The surface we are looking at belongs to a transcobalamin-like C-terminal domain-containing protein from Enterococcaceae. Its strands present a patch of aromatic and leucine side chains, bordered by a short helical stretch and by loops rich in lysine and glutamate. A minibinder of 65 residues covers this patch, mainly with its first and third helices.

Here is the target: MKKLNRLVLGATLIVTLAGCGAKDSQKTTESSESSAKVSIVLKEENKEFDSKEVSVKEDAVLYDVLKDNYNIEDTKGFITSIDGHKQDEKANKYWLYTINGKQAEKGVQETNVSDGDNVVFDLSKLD

And here is the starting binder: SPALIKFQKRFLKVIDKLAKRANPENRREARKVKRKLEALEGDDMLKAQGVLFMLAKVKKKVDNQ

Here is the predicted structure of the unmutated complex.
């Protein structure tokens, strides 16, 4: 009845092409596969300075997405700068991020993204 | 490693200050983060990043208490 809803499988509908002649399929949802669309917002002290939507492969690693779209500096995955906005250790200001409003619990090298994700990086003071 | 040691020194100060203004429940959470911070070894920047995020969560709780 109801299939598991979370599948990007819409794109893998090879079966449909078996050429059975889509009789009347008004192709309601040609769930052709598209790249995952991920929204990335960059802030410093809660003030946005960049916002992009990027197309990536489903389940791409967030670190790779950042490296492909921004000028990243890091120490073994610990992000220290994004597009010249550098952490400031003296001010205890560091890069934090949320995905879909939830505070990250893992580093960017251990985090995958999915279609529709909204990722917000904020260079924030921690004291 | 020098980077990890610098991280620890900075954030031990930050977490101690945070604990001073925390209510008892949040102070307990801050002490958990402090123990994880003290336990960092070598050059494990992945764990350091995780501790950074735990500290950020505690700070948010203290700021909202």
């Amino acid at each position: 009845m109801k299939k598991l809803n979370r599948l990007v499988l819409g794109a893998t509908l090879i079966v449909t092409l078996a050429g059975c002649g889509a009789k009347d399929s008004q192709k309601t949802t040609e769930s052709s596969e598209s790249s995952a669309k991920v929204s990335i917002v960059l802030k410093e002290e809660n003030k946005e300075f960049d916002s992009k939507e990027v197309s990536v492969k489903e389940d791409a690693v967030l670190y790779d997405v950042l490296k492909d779209n921004y000028n990243i500096e890091d120490t073994k995955g610990f992000i220290t700068s994004i597009d010249g906005h550098k952490q400031d250790e003296k001010a205890n200001k560091y890069w934090l991020y949320t995905i879909n409003g939830k505070q990250a619990e893992k580093g960017v090298q251990e985090t995958n993204v999915s279609d529709g994700d909204n990722v917000v990086f904020d260079l924030s003071k921690l004291d | 490693s020098p980077a990890l040691i610098k991280f620890q020194k900075r954030f031990l100060k930050v977490i101690d200050k945070l604990a001073k203004r925390a209510n008892p429940e949040n102070r307990r959470e801050a002490r958990k983060v402090k123990r994880k911070l003290e336990a960092l070894e070598g050059d494990d920047m992945l764990k350091a990043q995780g501790v950074l995020f735990m500290l950020a969560k505690v700070k948010k709780k203290v700021d909202n208490q």

The binder's third helix lies across the target's Phe78, Tyr94, Leu96 and Leu126, while its first helix reaches toward the target's Glu89 and Asn92. Throughout, residues numbered up to 65 are the binder's, and those with higher numbers are the target's.

Nothing here is measured: the structures are predictions, and every effect on binding is computed from them. Each step makes replacements in the working design, meaning the best one so far.

## Step 1: Positions 46 and 52

We begin with Leu46 to Lys and Leu52 to Phe, and predicted affinity is about the same. Both sit on the third helix. Phenylalanine meets the same hydrophobic quartet as Leu52, the target's Phe78, Tyr94, Leu96 and Leu126, suggesting room for a ring. Position 46 trades contact with Glu110 for Gln109 and a backbone hydrogen bond to Lys76. We keep the starting design.

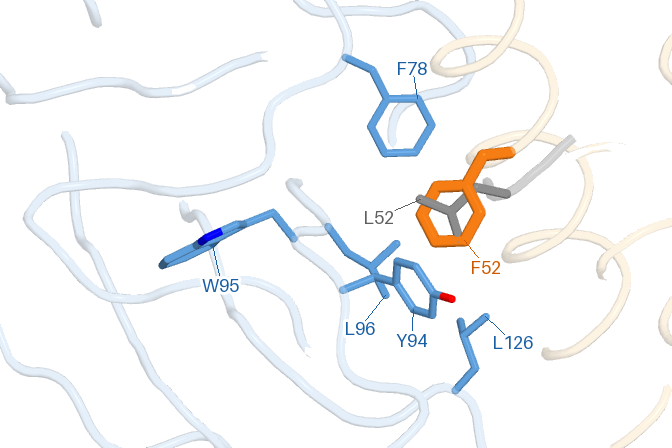
Leu52 to Phe among target Phe78, Tyr94, Leu96 and Leu126, with the old side chain gray, the new one orange and target residues blue. Dashes in these pictures mark polar contacts in a single prediction; the description keeps to bonds found in a majority of the models.

## Step 2: Position 50

With Gly50 to Glu, the modelled interaction gets stronger. Glycine has no steady partner, and glutamate lands near the target's Glu110, another negative charge. Elsewhere, the binder's Lys6 loses its salt bridge to Glu89. The contacts don't explain the gain, though replacing a flexible glycine may steady the third helix. Glu50 joins the working design.

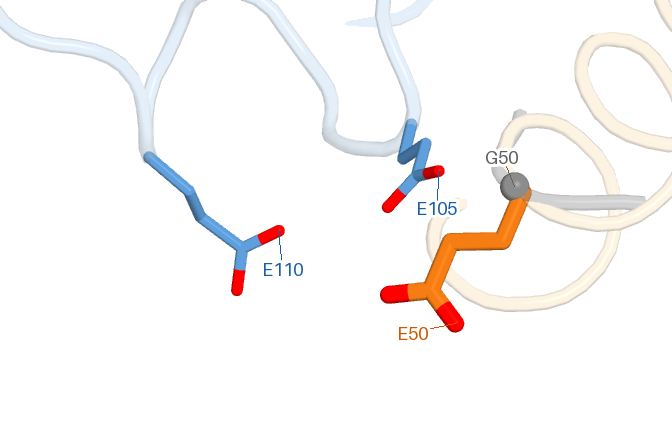
Gly50 to Glu, with target Glu105 and Glu110.

## Step 3: Positions 53 and 57

Phe53 to Val together with Lys57 to Tyr lowers predicted affinity. Valine still touches the target loop from Ala104 to Lys106, but no longer reaches Leu96 and Tyr97 on the strand. Tyrosine rests against Gln103 and Glu105, without lysine's salt bridge to the latter. Either loss could matter, and neither replacement is kept.

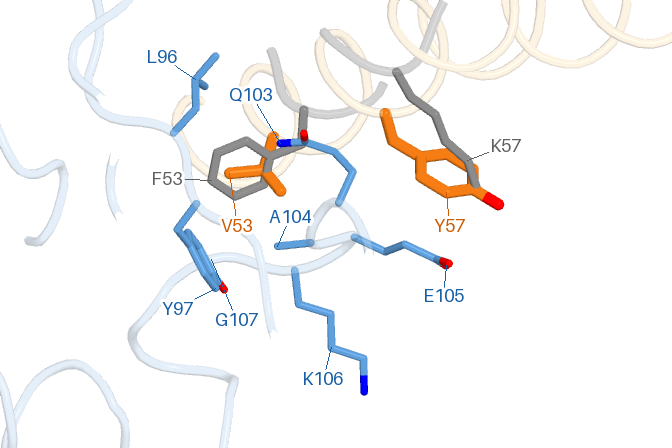
Phe53 to Val and Lys57 to Tyr, with target Leu96, Tyr97 and the loop from Gln103 to Gly107.

## Step 4: Position 53

Phe53 to Met leaves the modelled interaction essentially unchanged. Methionine retains the ring's contacts with the target's Leu96, Tyr97, Ala104 and Glu105, though not Lys106. A long, flexible hydrophobic chain can apparently stand in for an aromatic one here. Phe53 stays.

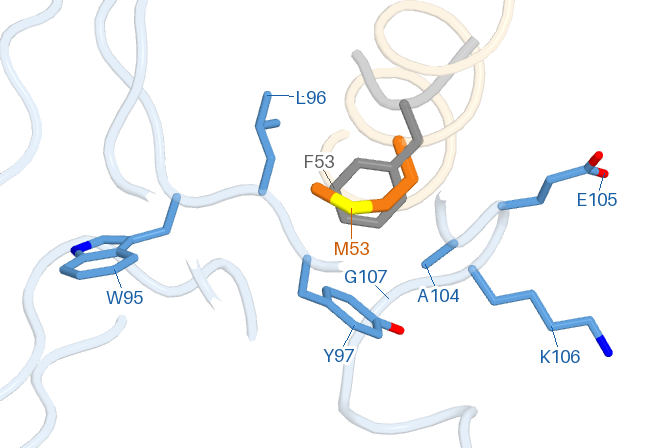
Phe53 to Met beside target Leu96, Tyr97, Ala104 and Glu105.

## Step 5: Position 56

Next comes Ala56 to Leu, and the modelled interaction gets weaker. Alanine sits against the target's Leu96, and leucine adds Gln103. Meanwhile, the binder's Leu55 loses touch with Leu126, and Gln49 loses its hydrogen bond to Gly77. Perhaps the extra bulk nudges the helix out of place. We retain alanine.

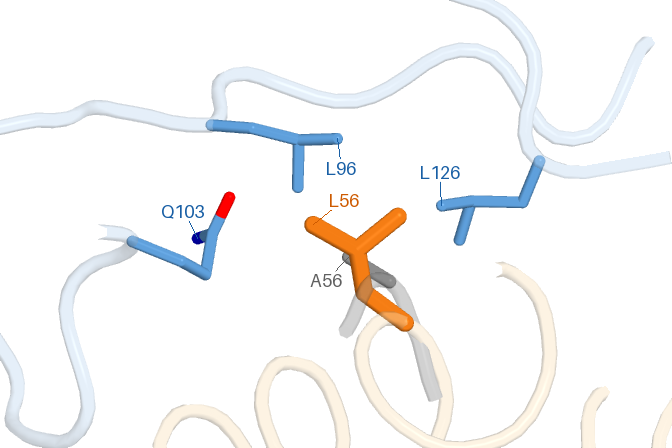
Ala56 to Leu, with target Leu96, Gln103 and Leu126.

## Step 6: Positions 52 and 53

When Leu52 to Gly is paired with Phe53 to Ile, predicted affinity is far lower. The binder cannot be placed reliably, so we have no new contacts to read. Glycine removes the side chain that covers the target's hydrophobic patch and may also loosen the helix. That is a plausible cause, but we cannot separate it from the isoleucine. Both are dropped.

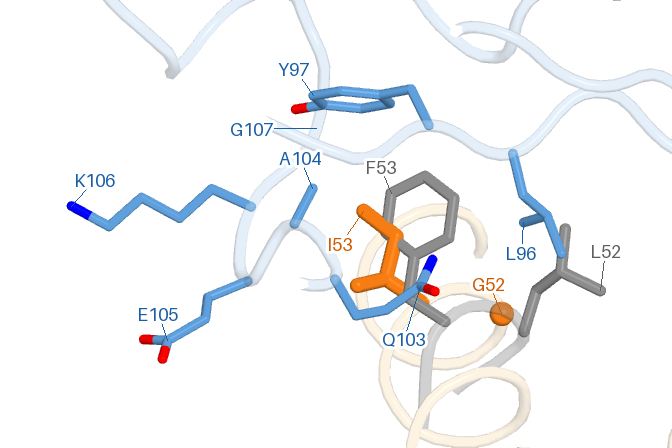
Leu52 to Gly and Phe53 to Ile, with target Leu96, Tyr97 and Gln103 through Gly107.

## Step 7: Position 49

Gln49 to His weakens the modelled interaction. Like glutamine, histidine hydrogen-bonds to the backbone of the target's Gly77 and leans on Phe78, and it also touches Gly107. These contacts offer no clear reason for the decline, although a rigid ring may fit less comfortably than a flexible amide. The working design keeps Gln49.

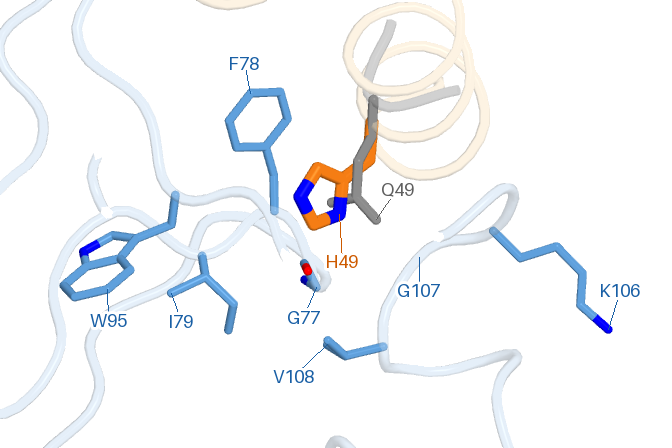
Gln49 to His near target Gly77, Phe78, Ile79 and Gly107.

## Step 8: Position 53

Now take Phe53 to Gln: predicted affinity holds about level. Glutamine lies along much of the surface that the ring covers and hydrogen-bonds to the target backbone at Tyr97 and Ala104. Those bonds may compensate for the lost hydrophobic bulk, since exposed backbone gives a polar side chain something to hold. We continue with phenylalanine.

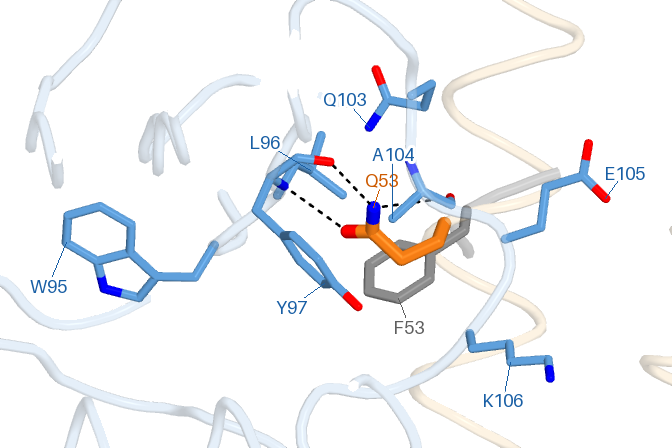
Phe53 to Gln, with target Leu96, Tyr97, Ala104 and Glu105.

## Step 9: Positions 6 and 60

With Lys6 to Arg and Lys60 to Arg, predicted affinity is higher. Neither lysine has a steady target contact in the working design. On the first helix, Arg6 forms a salt bridge with the target's Glu89, while on the third, Arg60 only grazes Thr98 and the loop from Gly101 to Gln103. Arginine's long reach makes the salt bridge an appealing explanation, but neither replacement is tested alone. Both are carried forward.

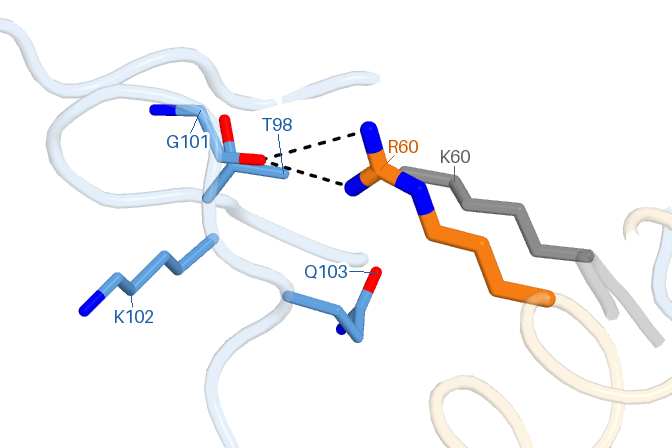
Lys60 to Arg near target Thr98, Gly101, Lys102 and Gln103.

## Step 10: Position 55

After Leu55 to Arg, the modelled interaction is weaker. Both side chains touch the target's Leu126, and arginine also hydrogen-bonds to its backbone. However, the binder's Arg10 loses its bond to the Glu89 backbone, and Leu46 parts from Gly77 and Gln109. A charged group may be a poor neighbour for this hydrophobic edge. Leucine remains.

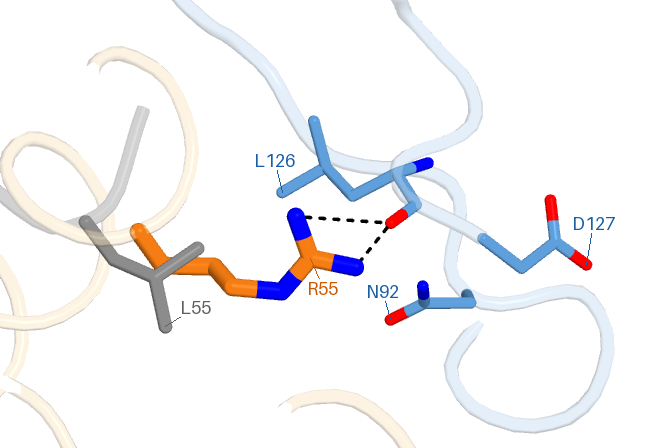
Leu55 to Arg, with target Asn92, Leu126 and Asp127.

## Step 11: Positions 48 and 53

Combining Ala48 to Trp with Phe53 to Gln gives lower predicted affinity. Tryptophan, for all its size, touches only the target's Phe78, as alanine does. Gln53 hydrogen-bonds to Gln103 and the backbone of Trp95 and Tyr97, while the Arg6 salt bridge disappears. Because Gln53 alone is neutral in an earlier working design, crowding at position 48 is the likelier cause. We take neither forward.

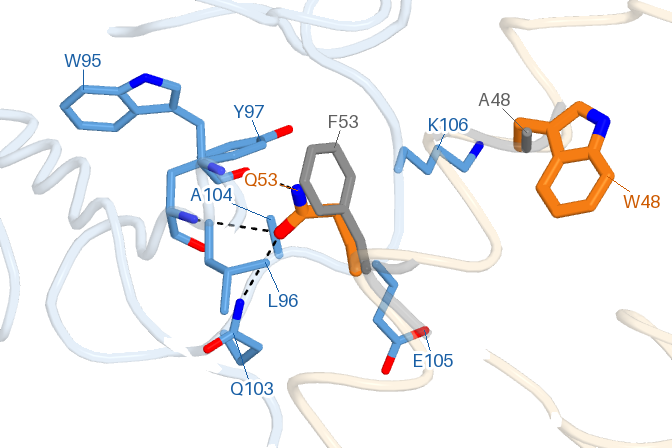
Ala48 to Trp and Phe53 to Gln, with target Trp95, Tyr97, Gln103 and Glu105.

## Step 12: Position 57

Lys57 to Leu makes little difference to predicted affinity. Leucine rests on the target's Gln103 and Glu105, as lysine does, but cannot form the salt bridge to Glu105. That bridge therefore looks dispensable, as charge pairs exposed to water often are. The working design is unchanged.

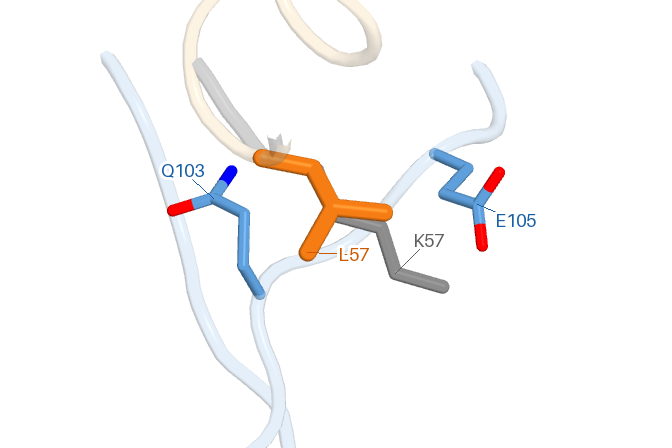
Lys57 to Leu beside target Gln103 and Glu105.

## Step 13: Position 11

On the first helix, Phe11 to Met strengthens the modelled interaction. Methionine keeps the target's Tyr94 and Leu126 as partners and adds Asn92. Its binder neighbours gain too: Phe7 reaches Tyr94, Val14 meets Asn92, and Arg10 hydrogen-bonds to the Lys90 backbone. Although the third helix gives up some contact with Leu126, the slimmer, more flexible side chain seems to let the first helix settle in. We adopt Met11.

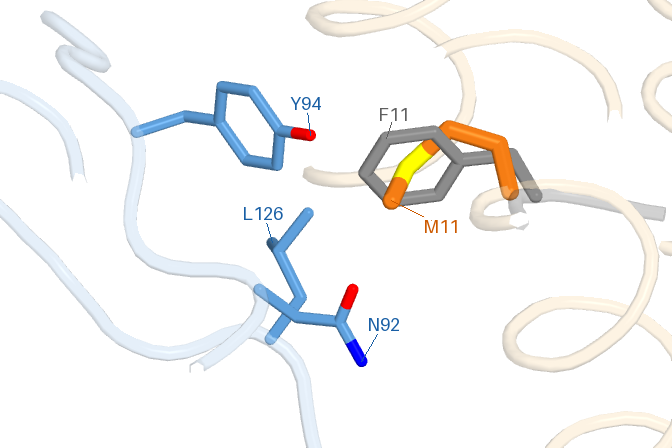
Phe11 to Met among target Asn92, Tyr94 and Leu126.

## Step 14: Positions 52 and 60

Leu52 to Ile comes with Arg60 to His, and the modelled interaction gets much weaker. Isoleucine keeps the target's Phe78 and Tyr94 but misses Leu96, and histidine lacks even arginine's glancing contact. The binder's Phe7 also comes away from Phe78 and Tyr94. Isoleucine branches closer to the backbone than leucine, which may upset the central packing, though His60 could share the blame. Both are set aside.

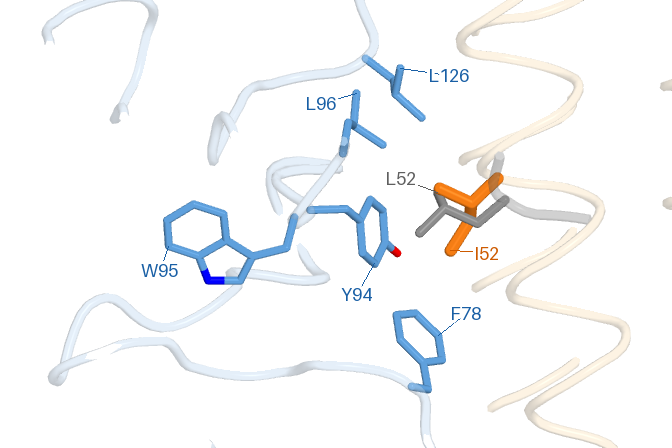
Leu52 to Ile, with target Phe78, Tyr94, Leu96 and Leu126.

## Step 15: Positions 14 and 46

For Val14 to Gln plus Leu46 to Asp, predicted affinity comes out lower. Position 14 touches the target's Asn92 either way, though nearby Arg10 loses hydrogen bonds to Lys90 and Asn92. Aspartate gives up leucine's contacts with Gly77 and Gln109 and puts a negative charge near Glu110. Lost packing, repulsion or the disturbed first helix could each contribute. Val14 and Leu46 stay.

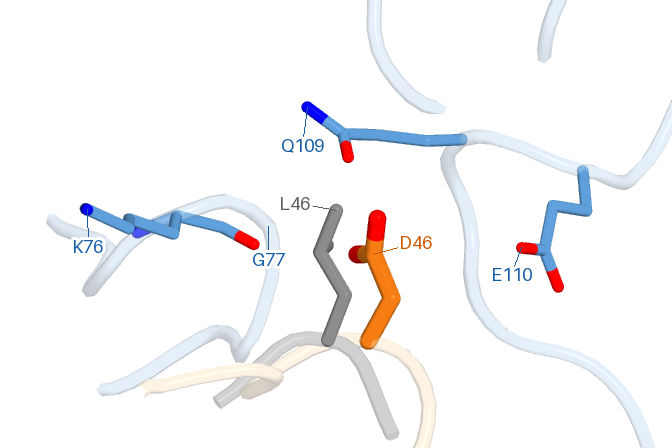
Leu46 to Asp near target Lys76, Gly77, Gln109 and Glu110.

## Step 16: Positions 53 and 54

Phe53 to Tyr and Met54 to Tyr leave the modelled interaction about as strong as before. Tyr53 covers the same target strand and loop residues as phenylalanine, so its hydroxyl appears to be tolerated. Position 54 goes from brushing Glu105 to having no steady partner, and probably contributes little. Neither tyrosine is adopted.

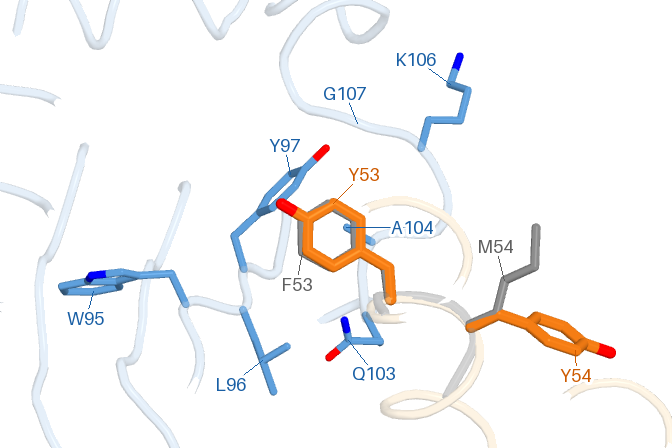
Phe53 to Tyr and Met54 to Tyr, with target Leu96, Tyr97, Lys106 and Gly107.

## Step 17: Positions 50 and 53

With Glu50 to Asp and Phe53 to Ala, predicted affinity hardly moves. Alanine keeps only the target's Glu105 and Lys106 from the ring's partners. Aspartate, still near Glu110, adds a hydrogen bond to the Gly107 backbone. Either that bond offsets the missing ring, or the ring matters less than its broad footprint suggests. We stay with Glu50 and Phe53.

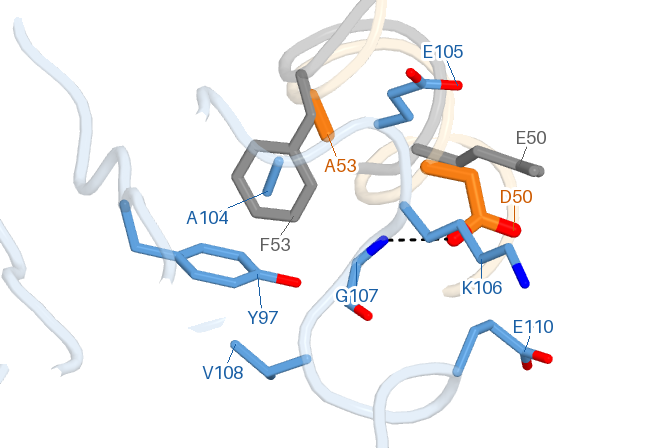
Glu50 to Asp and Phe53 to Ala, with target Glu105, Lys106, Gly107 and Glu110.

## Step 18: Position 50

Glu50 to Arg reverses a charge, and the modelled interaction is much the same. A like-charge pairing with the target's Glu110 becomes a salt bridge, to no evident benefit. Since either charge serves, the earlier gain at this position probably comes from removing glycine. Glutamate remains in place.

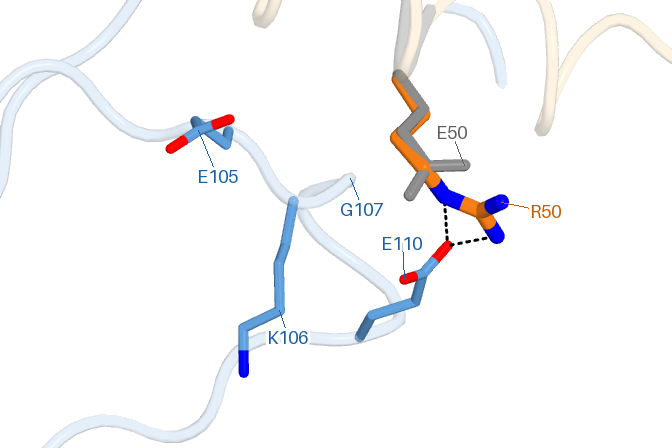
Glu50 to Arg near target Glu105, Lys106, Gly107 and Glu110.

## Step 19: Position 11

Met11 to Trp sends predicted affinity far lower. Tryptophan touches the same target residues, Asn92, Tyr94 and Leu126, and even hydrogen-bonds to Tyr94. But the binder's Phe7 loses Tyr94, Val14 loses Asn92, and Gln49 loses its bond to Gly77. Bulk here may hold the neighbours off the surface, which fits the order of methionine, then phenylalanine, then tryptophan. We keep Met11.

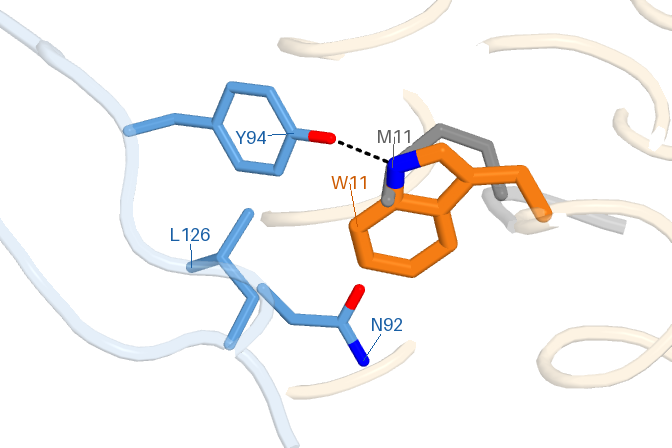
Met11 to Trp among target Asn92, Tyr94 and Leu126.

## What the predictions favor

The best of the series is the working design from step 13, which carries Lys6 to Arg, Phe11 to Met, Gly50 to Glu and Lys60 to Arg. Its predicted affinity is far higher than that of the start, and its interface is modelled with confidence.

Here is its sequence: SPALIRFQKRMLKVIDKLAKRANPENRREARKVKRKLEALEGDDMLKAQEVLFMLAKVKRKVDNQ

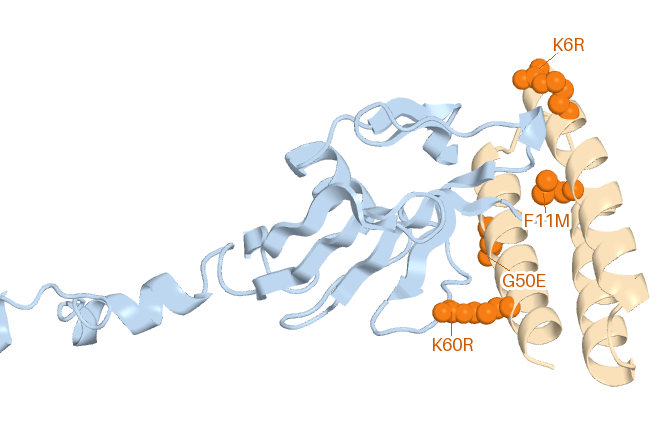
The whole final complex, with the target pale blue, the binder pale orange and the side chains that differ from the start as orange spheres.

So what does this target want? At the centre, the predictions favor hydrophobic side chains of well-matched size over its Phe78, Tyr94, Leu96 and Leu126. The binder supplies Phe7, a flexible Met11, Leu52 and Leu55, with small alanines at 48 and 56. Phenylalanine also appears acceptable at 52.

Around that centre, they favor Gln49 and Arg10 for hydrogen bonds to the target backbone, and Leu46 against Gly77 and Gln109. Asp43 pairs with the target's Lys76 and Arg6 with its Glu89, although the benefit of Arg6 is seen only together with Arg60. Position 50 does better with a side chain of either charge than with glycine. Position 53 accepts aromatic, methionine or glutamine side chains, and position 57 can do without its salt bridge.

The predictions argue against tryptophan at 11, histidine at 49, arginine at 55 and leucine at 56. With less certainty, because the evidence comes from paired replacements, they also discourage glycine or isoleucine at 52, tryptophan at 48 and aspartate at 46. On this surface, judge a replacement by what happens to its neighbours as well as by the contacts it adds.